# Fitting a Small Binder to a Bacillota Microcompartment Protein

How do you grip a surface made of acidic side chains, exposed backbone and scattered nonpolar groups? Each polar group that a binder covers gives up water and needs a new partner, while the nonpolar parts need a close fit. This is the problem posed by our target, a microcompartment protein from Bacillota.

Target sequence: MKALGLLEFCEITRGLVASDSMLKSAPVELITATSVCPGKFIVLITGEVGAVKSALKTGRESFNEGVIDELLIPNPDESLLSALWGTADVNMERQSLGLIETFSVASAIKAADAAAKGANVVVAEVRLARGMGGKSVVVILGEVSAVKTAVENGVRVVEEGLLVSHAVISNVNQQLLREWI

Starting sequence of the 72-residue minibinder: SIRHYPGVPESQARRIVKVGRIARRVARLEEEDLGGNYRTTMEERKALTLLQQFRAHFGADLVDEIVRIELN

A model of the two together, with the target as the first chain:
């Protein structure tokens, strides 16, 4: 069973050191390891659930006093994985656009998974805390009824106080979509 | 019960107070830590991070005022 794992660290340097230890300790694949605003570091991995759990444990133990969030999603939706890898197959014609904006990286990823699992939509992107005051954005495309359902399912799993905003734009203007995505 | 703050949804005001209480406790413990032995927990670090995000989103003055009013 495939899983998705996230650790968020309060320091870039020791976060990077911990990430290296994680990747050496278990057969996992690195999706991203990068600084996020303000001065934080995230590492996102995928692999067999046992390997992901082992890598997360190693990362926590490597820099325990600097961990500020963690996430494990067993059996993540394929559309979420494609979005995180940057390989989403995006149809730009006659799409409705769903947006979920959260205060945390972990909340956005959880919301994206729930959105994709609950409706026939594509997660086009999950924008993780890059210059957005630490906020993250889930970008969802599909037919309007499916996008509405996806956004509802996604927002339902966001913890109290962590939802910045959400929206559905029916048949979003194509120039806007191409320019913003 | 929590007071109404224009421009701040009730759920976020409640979360601001919760993380503000944690931040005050951490600040006090750090000030009192003569030996450098105090270590924050993940929950405390998550709360401090979220408080800074709220300050950036709603404005530092408003968030600090919410914490001051609700915790006094």
């Amino acid at each position: 069973m495939k899983a998705l794992g996230l650790l968020e660290f309060c320091e870039i340097t020791r976060g990077l050191v911990a990430s290296d230890s994680m990747l050496k300790s278990a057969p996992v694949e690195l999706i991203t390891a990068t600084s996020v605003c303000p001065g934080k570091f995230i590492v996102l991995i995928t692999g067999e659930v046992g390997a992901v759990k082992s890598a997360l444990k190693t990362g926590r133990e490597s820099f325990n006093e600097g961990v500020i969030d963690e996430l494990l999603i067993p059996n993540p939706d394929e559309s979420l994985l494609s979005a995180l890898w940057g390989t989403a197959d995006v149809n730009m014609e006659r799409q409705s656009l769903g947006l979920i904006e959260t205060f945390s990286v972990a909340s956005a990823i959880k919301a994206a998974d729930a959105a994709a699992k609950g409706a026939n939509v594509v997660v086009a992107e999950v924008r993780l805390a890059r210059g957005m005051g630490g906020k993250s954005v889930v970008v969802i495309l599909g037919e309007v009824s499916a996008v509405k359902t996806a956004v509802e399912n996604g927002v339902r799993v966001v913890e109290e106080g962590l939802l910045v905003s959400h929206a559905v734009i029916s048949n979003v203007n194509q120039q806007l979509l191409r320019e913003w995505i | 019960s929590i007071r109404h703050y224009p421009g701040v949804p009730e759920s976020q005001a409640r979360r601001i107070v919760k993380v503000g209480r944690i931040a005050r406790r951490v600040a006090r413990l750090e000030e009192e830590d003569l030996g450098g032995n105090y270590r924050t927990t993940m929950e405390e670090r998550k709360a401090l991070t979220l408080l800074q995000q709220f300050r950036a989103h709603f404005g530092a003055d408003l968030v600090d005022e919410i914490v001051r009013i609700e915790l006094n």

All structures and binding outcomes here are computed predictions, not measurements. We follow a ranked series of variants, each made from and compared with the best design so far, called the reference. At first, that is the starting design.

## Step 1: R45Y

Arg45, in the binder's second helix, hydrogen-bonds to the backbone of target Asn64, Glu65 and Val67. Does the R45Y variant outperform the reference?

Result: No, it is predicted to underperform by a wide margin. The variant has no reliable placement on the target. Tyrosine's single hydroxyl probably cannot replace arginine's spread of hydrogen-bond donors.

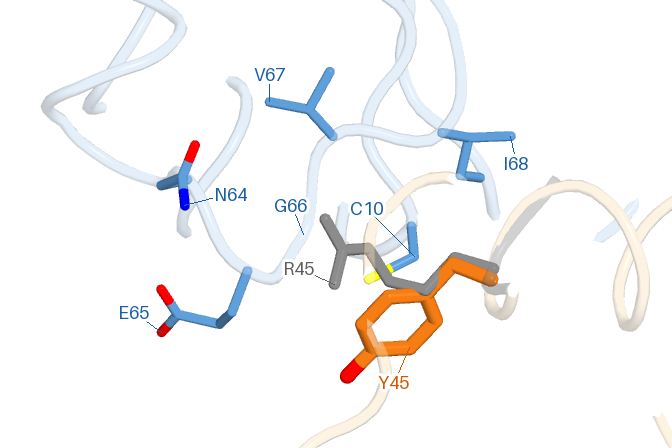
R45Y, with the old side chain in gray, the new one in orange and target residues, including Asn64, Glu65 and Val67, in blue. In every panel, a dashed line is a polar contact in that particular model; the text goes by what most predictions agree on, which may be fewer bonds.

## Step 2: R14I/R45K

Arg14, in the binder's first helix, forms a salt bridge with target Glu160, while binder Arg45 holds the target backbone. Does R14I/R45K make a better or a worse binder?

Result: A far worse binder, as modelled, with no dependable bound arrangement. Lysine keeps the charge but lacks arginine's branched tip, and isoleucine cannot form a salt bridge. Either mutation could be responsible.

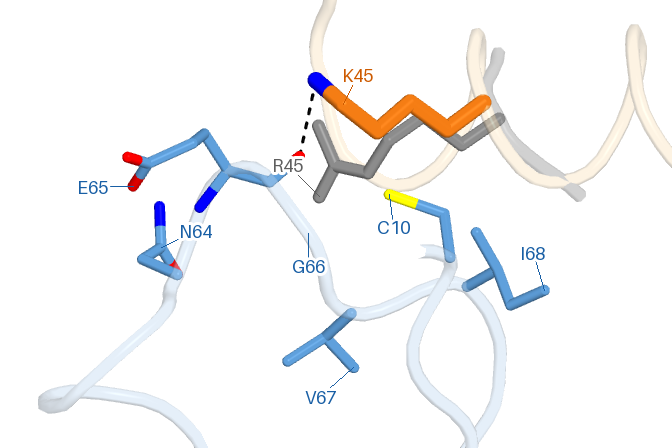
R45K beside target Asn64, Glu65 and Val67.

## Step 3: R45F

The backbone that binder Arg45 bonds to lies where a target helix gives way to a loop. How does binding shift, if at all, with R45F?

Result: Predicted binding shifts sharply downward, and no clear complex emerges. Phenylalanine's ring donates no hydrogen bonds, so it would likely leave the target's carbonyls without partners.

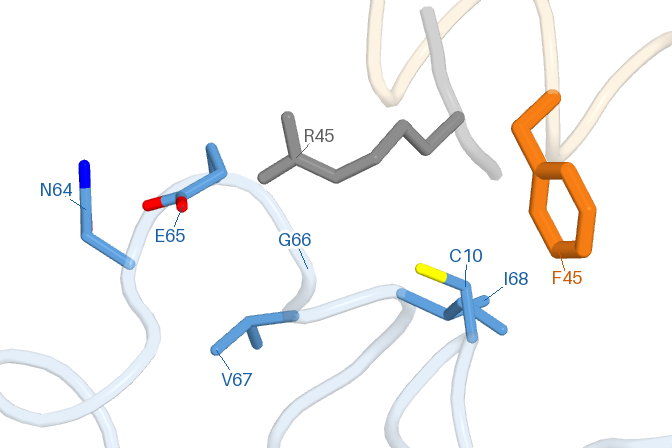
R45F near the target stretch from Asn64 to Ile68.

## Step 4: R45P

Besides making hydrogen bonds, binder Arg45 rests against target Glu65. Does R45P leave binding intact?

Result: No, it severely impairs computed binding. The binder's position becomes uncertain. Proline removes the side-chain donors and may also distort the second helix.

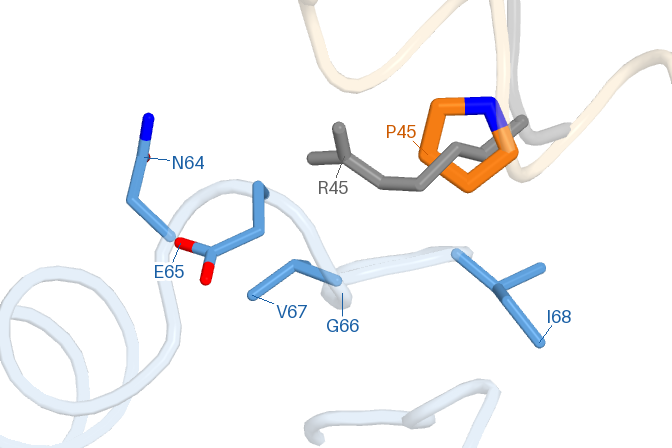
R45P with target Asn64, Glu65 and Val67.

## Step 5: R45I/K46V

Next to the backbone-binding Arg45, binder Lys46 forms a salt bridge with target Asp69. Would you expect R45I/K46V to outperform the reference?

Result: It falls far short in the prediction, with no trustworthy pose. Both new side chains are nonpolar and cannot supply the lost bonds, though this pair does not tell us what Lys46 contributes alone.

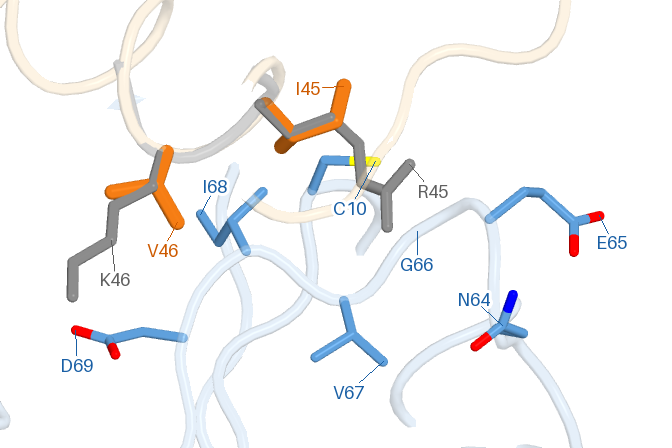
The R45I/K46V variant laid onto the earlier design's pose, near target Glu65, Val67 and Asp69.

## Step 6: A56D

Ala56, farther along the binder's second helix, makes no lasting contact with the target. Is the binder better or worse with A56D?

Result: Better, by prediction, and this variant becomes the reference. Asp56 lies against target Met132. The longer side chain may extend the interface, but it forms no salt bridge, and this contact hardly explains why an acid helps.

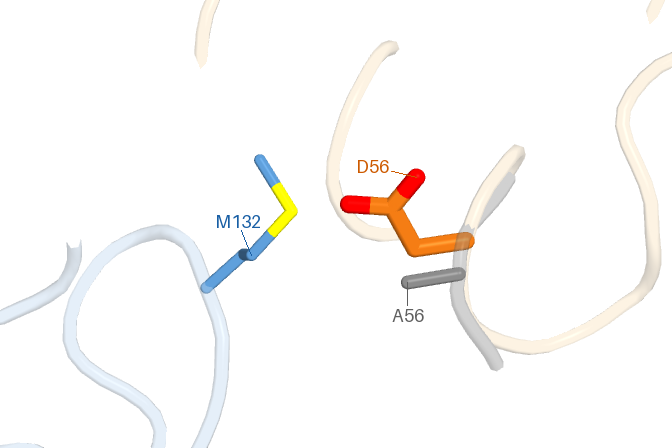
A56D beside target Met132.

## Step 7: S11A/T49F

In the reference, binder Ser11 only grazes target Glu160 and Gly161, and binder Thr49 sits against target Lys40 and Ile68. Which way, if any, does binding move with S11A/T49F?

Result: Modelled binding moves upward, and both mutations join A56D in the reference. Ala11 remains peripheral, while Phe49 keeps threonine's partners and reaches target Cys10. The ring plausibly covers this patch more fully, but alanine may also steady the first helix, so neither gets sole credit.

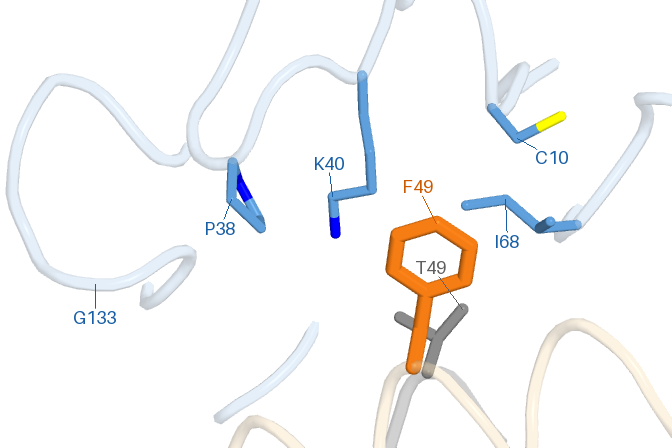
T49F among target Cys10, Pro38, Lys40 and Ile68.

## Step 8: K46L

Binder Lys46 lies along target Asp69 and pairs with its charge. Does binding survive K46L unharmed?

Result: No, predicted binding is impaired. Leu46 still touches Asp69, but the salt bridge is gone. Binder Leu50 also parts from target Phe103, and binder Gln53 loses its hydrogen bond to the backbone of target Gly133. The charge pair may help seat the whole helix.

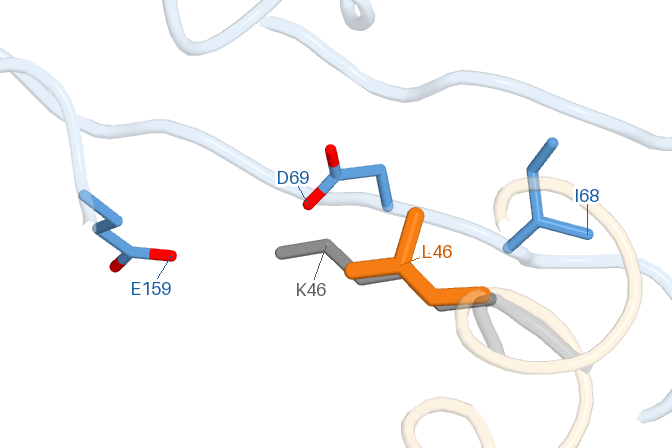
K46L with target Ile68, Asp69 and Glu159.

## Step 9: Q12L/M42F

Binder Gln12 touches target Gly161 and hydrogen-bonds to the backbone of target Leu163. Binder Met42 lies across target Val67 through Glu70. Is it fair to say that Q12L/M42F outperforms the reference?

Result: No, its computed binding is much poorer, and no convincing complex forms. Leucine cannot make the hydrogen bond, and a rigid ring may fit badly where methionine can bend. The two effects cannot be separated here.

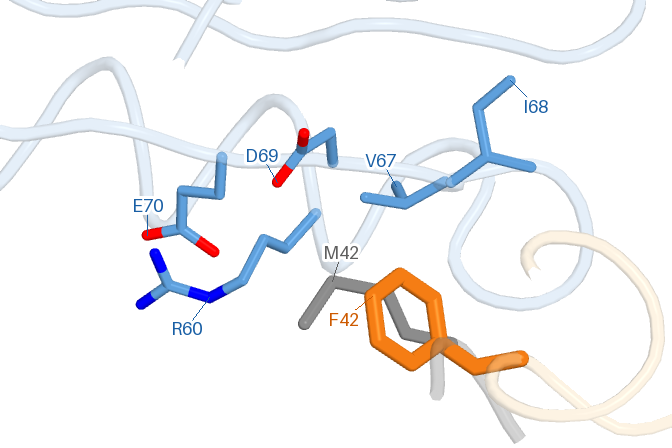
M42F near target Arg60 and Val67 through Glu70.

## Step 10: R14Y

Binder Arg14 leans on target Glu160 and forms a salt bridge with it. Does R14Y give a better or a worse binder?

Result: A worse one, as predicted. Tyr14 finds no consistent partner. Binder Arg15 also loses touch with target Leu162, and binder Gln53 no longer bonds to target Gly133. A neutral ring seems a poor match for this acidic loop.

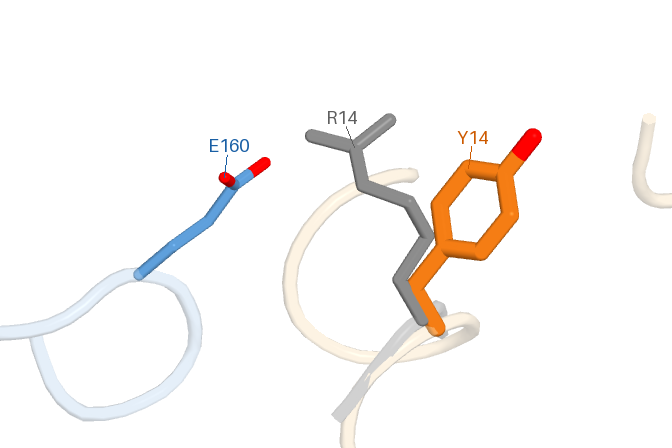
R14Y beside target Glu160.

## Step 11: R15D

Binder Arg15 engages the same target loop, forming a salt bridge with Glu159, bonding to the backbone of Glu160 and touching Gly161 and Leu162. How does binding respond to R15D?

Result: It shifts downward in the prediction. Asp15 retains only the Gly161 contact, probably because it lacks both arginine's reach and its positive, hydrogen-donating tip.

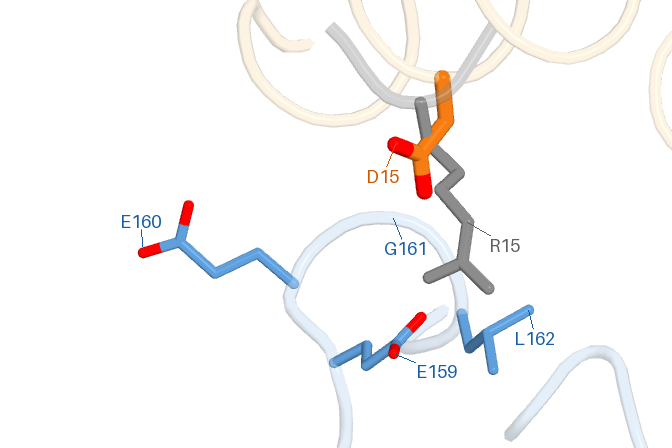
R15D facing target Glu159 through Leu162.

## Step 12: R15H

The reference still has Arg15, paired with target Glu159 and bonded to the backbone of target Glu160. Does R15H preserve binding?

Result: No, modelled binding suffers greatly. His15 keeps the backbone bond and touches target Glu159, Gly161 and Leu162, but makes no salt bridge. Binder Met42 loses target Glu70, and binder Gln53 loses its bond to target Gly133. The missing charge pair may matter, yet the contacts do not clearly explain why histidine fares worse than aspartate.

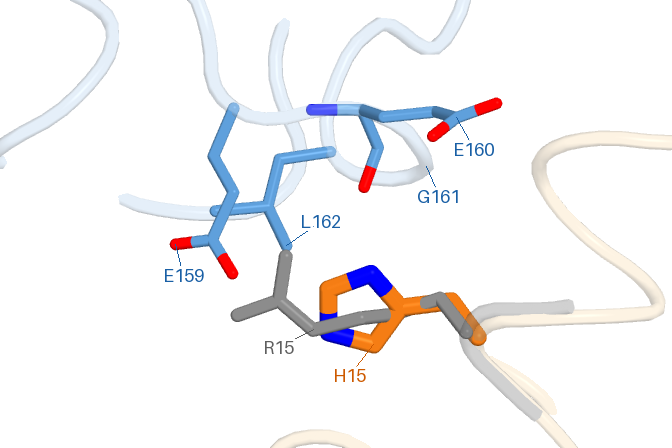
R15H with target Glu159, Glu160, Gly161 and Leu162.

## Step 13: R15E/F49M

Binder Arg15 pairs with target Glu159, while binder Phe49 covers target Cys10, Lys40 and Ile68. Does R15E/F49M beat the reference?

Result: No, it is predicted to underperform. Glu15 touches target Gly161 but brings a like charge close to Glu159, and Met49 keeps Lys40 and Ile68 while missing Cys10. Binder Met42 and Leu50 lose target Glu70 and Phe103, respectively. Both the charge reversal and the thinner packing could contribute.

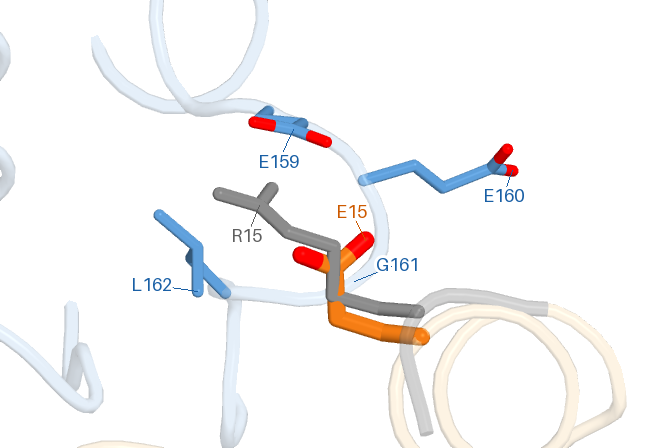
R15E near target Glu159 and Gly161.

## Step 14: Q12N

Binder Gln12 rests on target Gly161 and bonds to the backbone of target Leu163. Is the binder better or worse when Q12N shortens this side chain by one carbon?

Result: Better, as computed, and Q12N enters the reference. Asn12 hydrogen-bonds to the backbone of both Gly161 and Leu163, and binder Phe58 now meets target Phe103. The shorter side chain appears to place its amide in closer register with the loop.

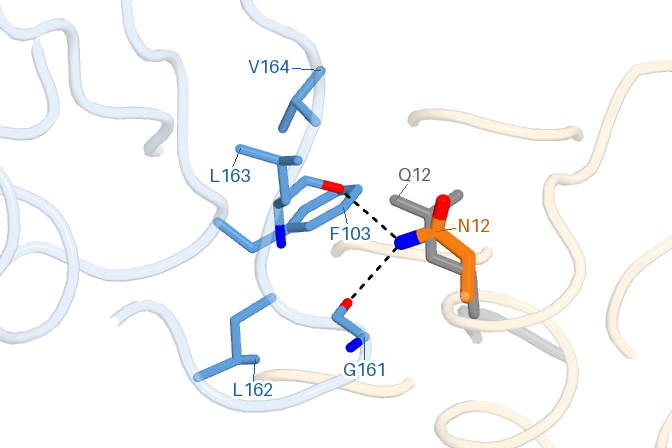
Q12N with target Gly161, Leu163 and Phe103.

## Step 15: R45T

In this reference, binder Arg45 bonds to the backbone of target Asn64, Glu65 and Val67 and lies against target Glu65 and Ile68. Does binding shift with R45T, and in which direction?

Result: Predicted binding shifts steeply downward. Thr45 touches only Ile68. Binder Met42 draws away from target Asp69 and Glu70, and binder Lys46 no longer lies against Asp69. Threonine is polar, but probably too short to reach the carbonyls that arginine spans.

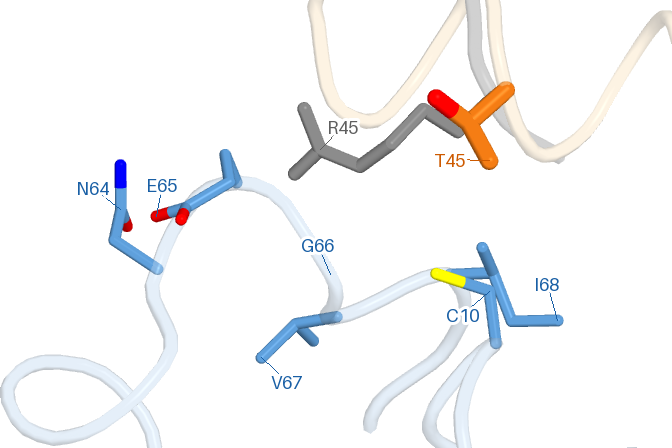
R45T near target Asn64, Glu65, Val67 and Ile68.

## What this target wants

The best design is the variant from step 14. It carries S11A/Q12N/T49F/A56D, ranks far above the start in predicted binding, and has a confidently modelled interface.

Final sequence: SIRHYPGVPEANARRIVKVGRIARRVARLEEEDLGGNYRTTMEERKALFLLQQFRDHFGADLVDEIVRIELN

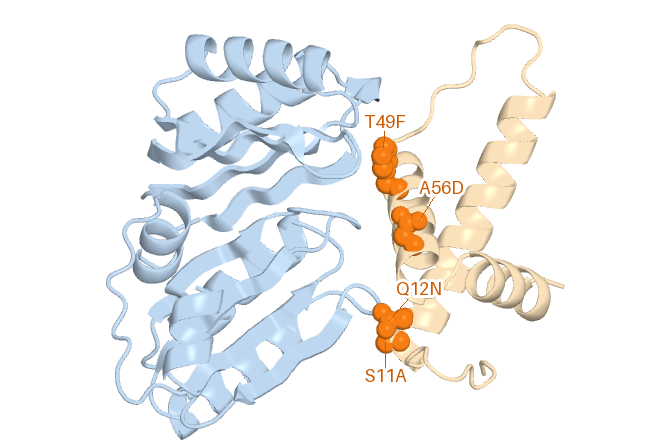
The whole final complex, with the target in pale blue, the binder in pale orange and the side chains that differ from the start as orange spheres.

The predictions favor side chains that satisfy the target's exposed backbone. Keep arginine at binder position 45, since every variant lacking it fares far worse, including the single mutations to tyrosine, phenylalanine, proline and threonine. At binder position 12, asparagine is preferred to glutamine against target Gly161 and Leu163.

They also favor positive charges opposite the target's acids: binder Arg14 for target Glu160, binder Arg15 for target Glu159, and binder Lys46 for target Asp69.

Nonpolar packing surrounds these bonds. Binder Met42 lies along target Val67 through Glu70, and binder Phe49 covers target Cys10, Pro38, Lys40 and Ile68, although neither position is varied alone. Binder Leu50, Gln53, Phe54, His57 and Phe58 gather around target Phe103, with alternatives untested. Aspartate is favored over alanine at binder position 56, though it is not among the final design's steady contacts.

Above all, the predictions argue against trading a backbone hydrogen bond or a salt bridge for nonpolar bulk, and against placing an acid opposite target Glu159.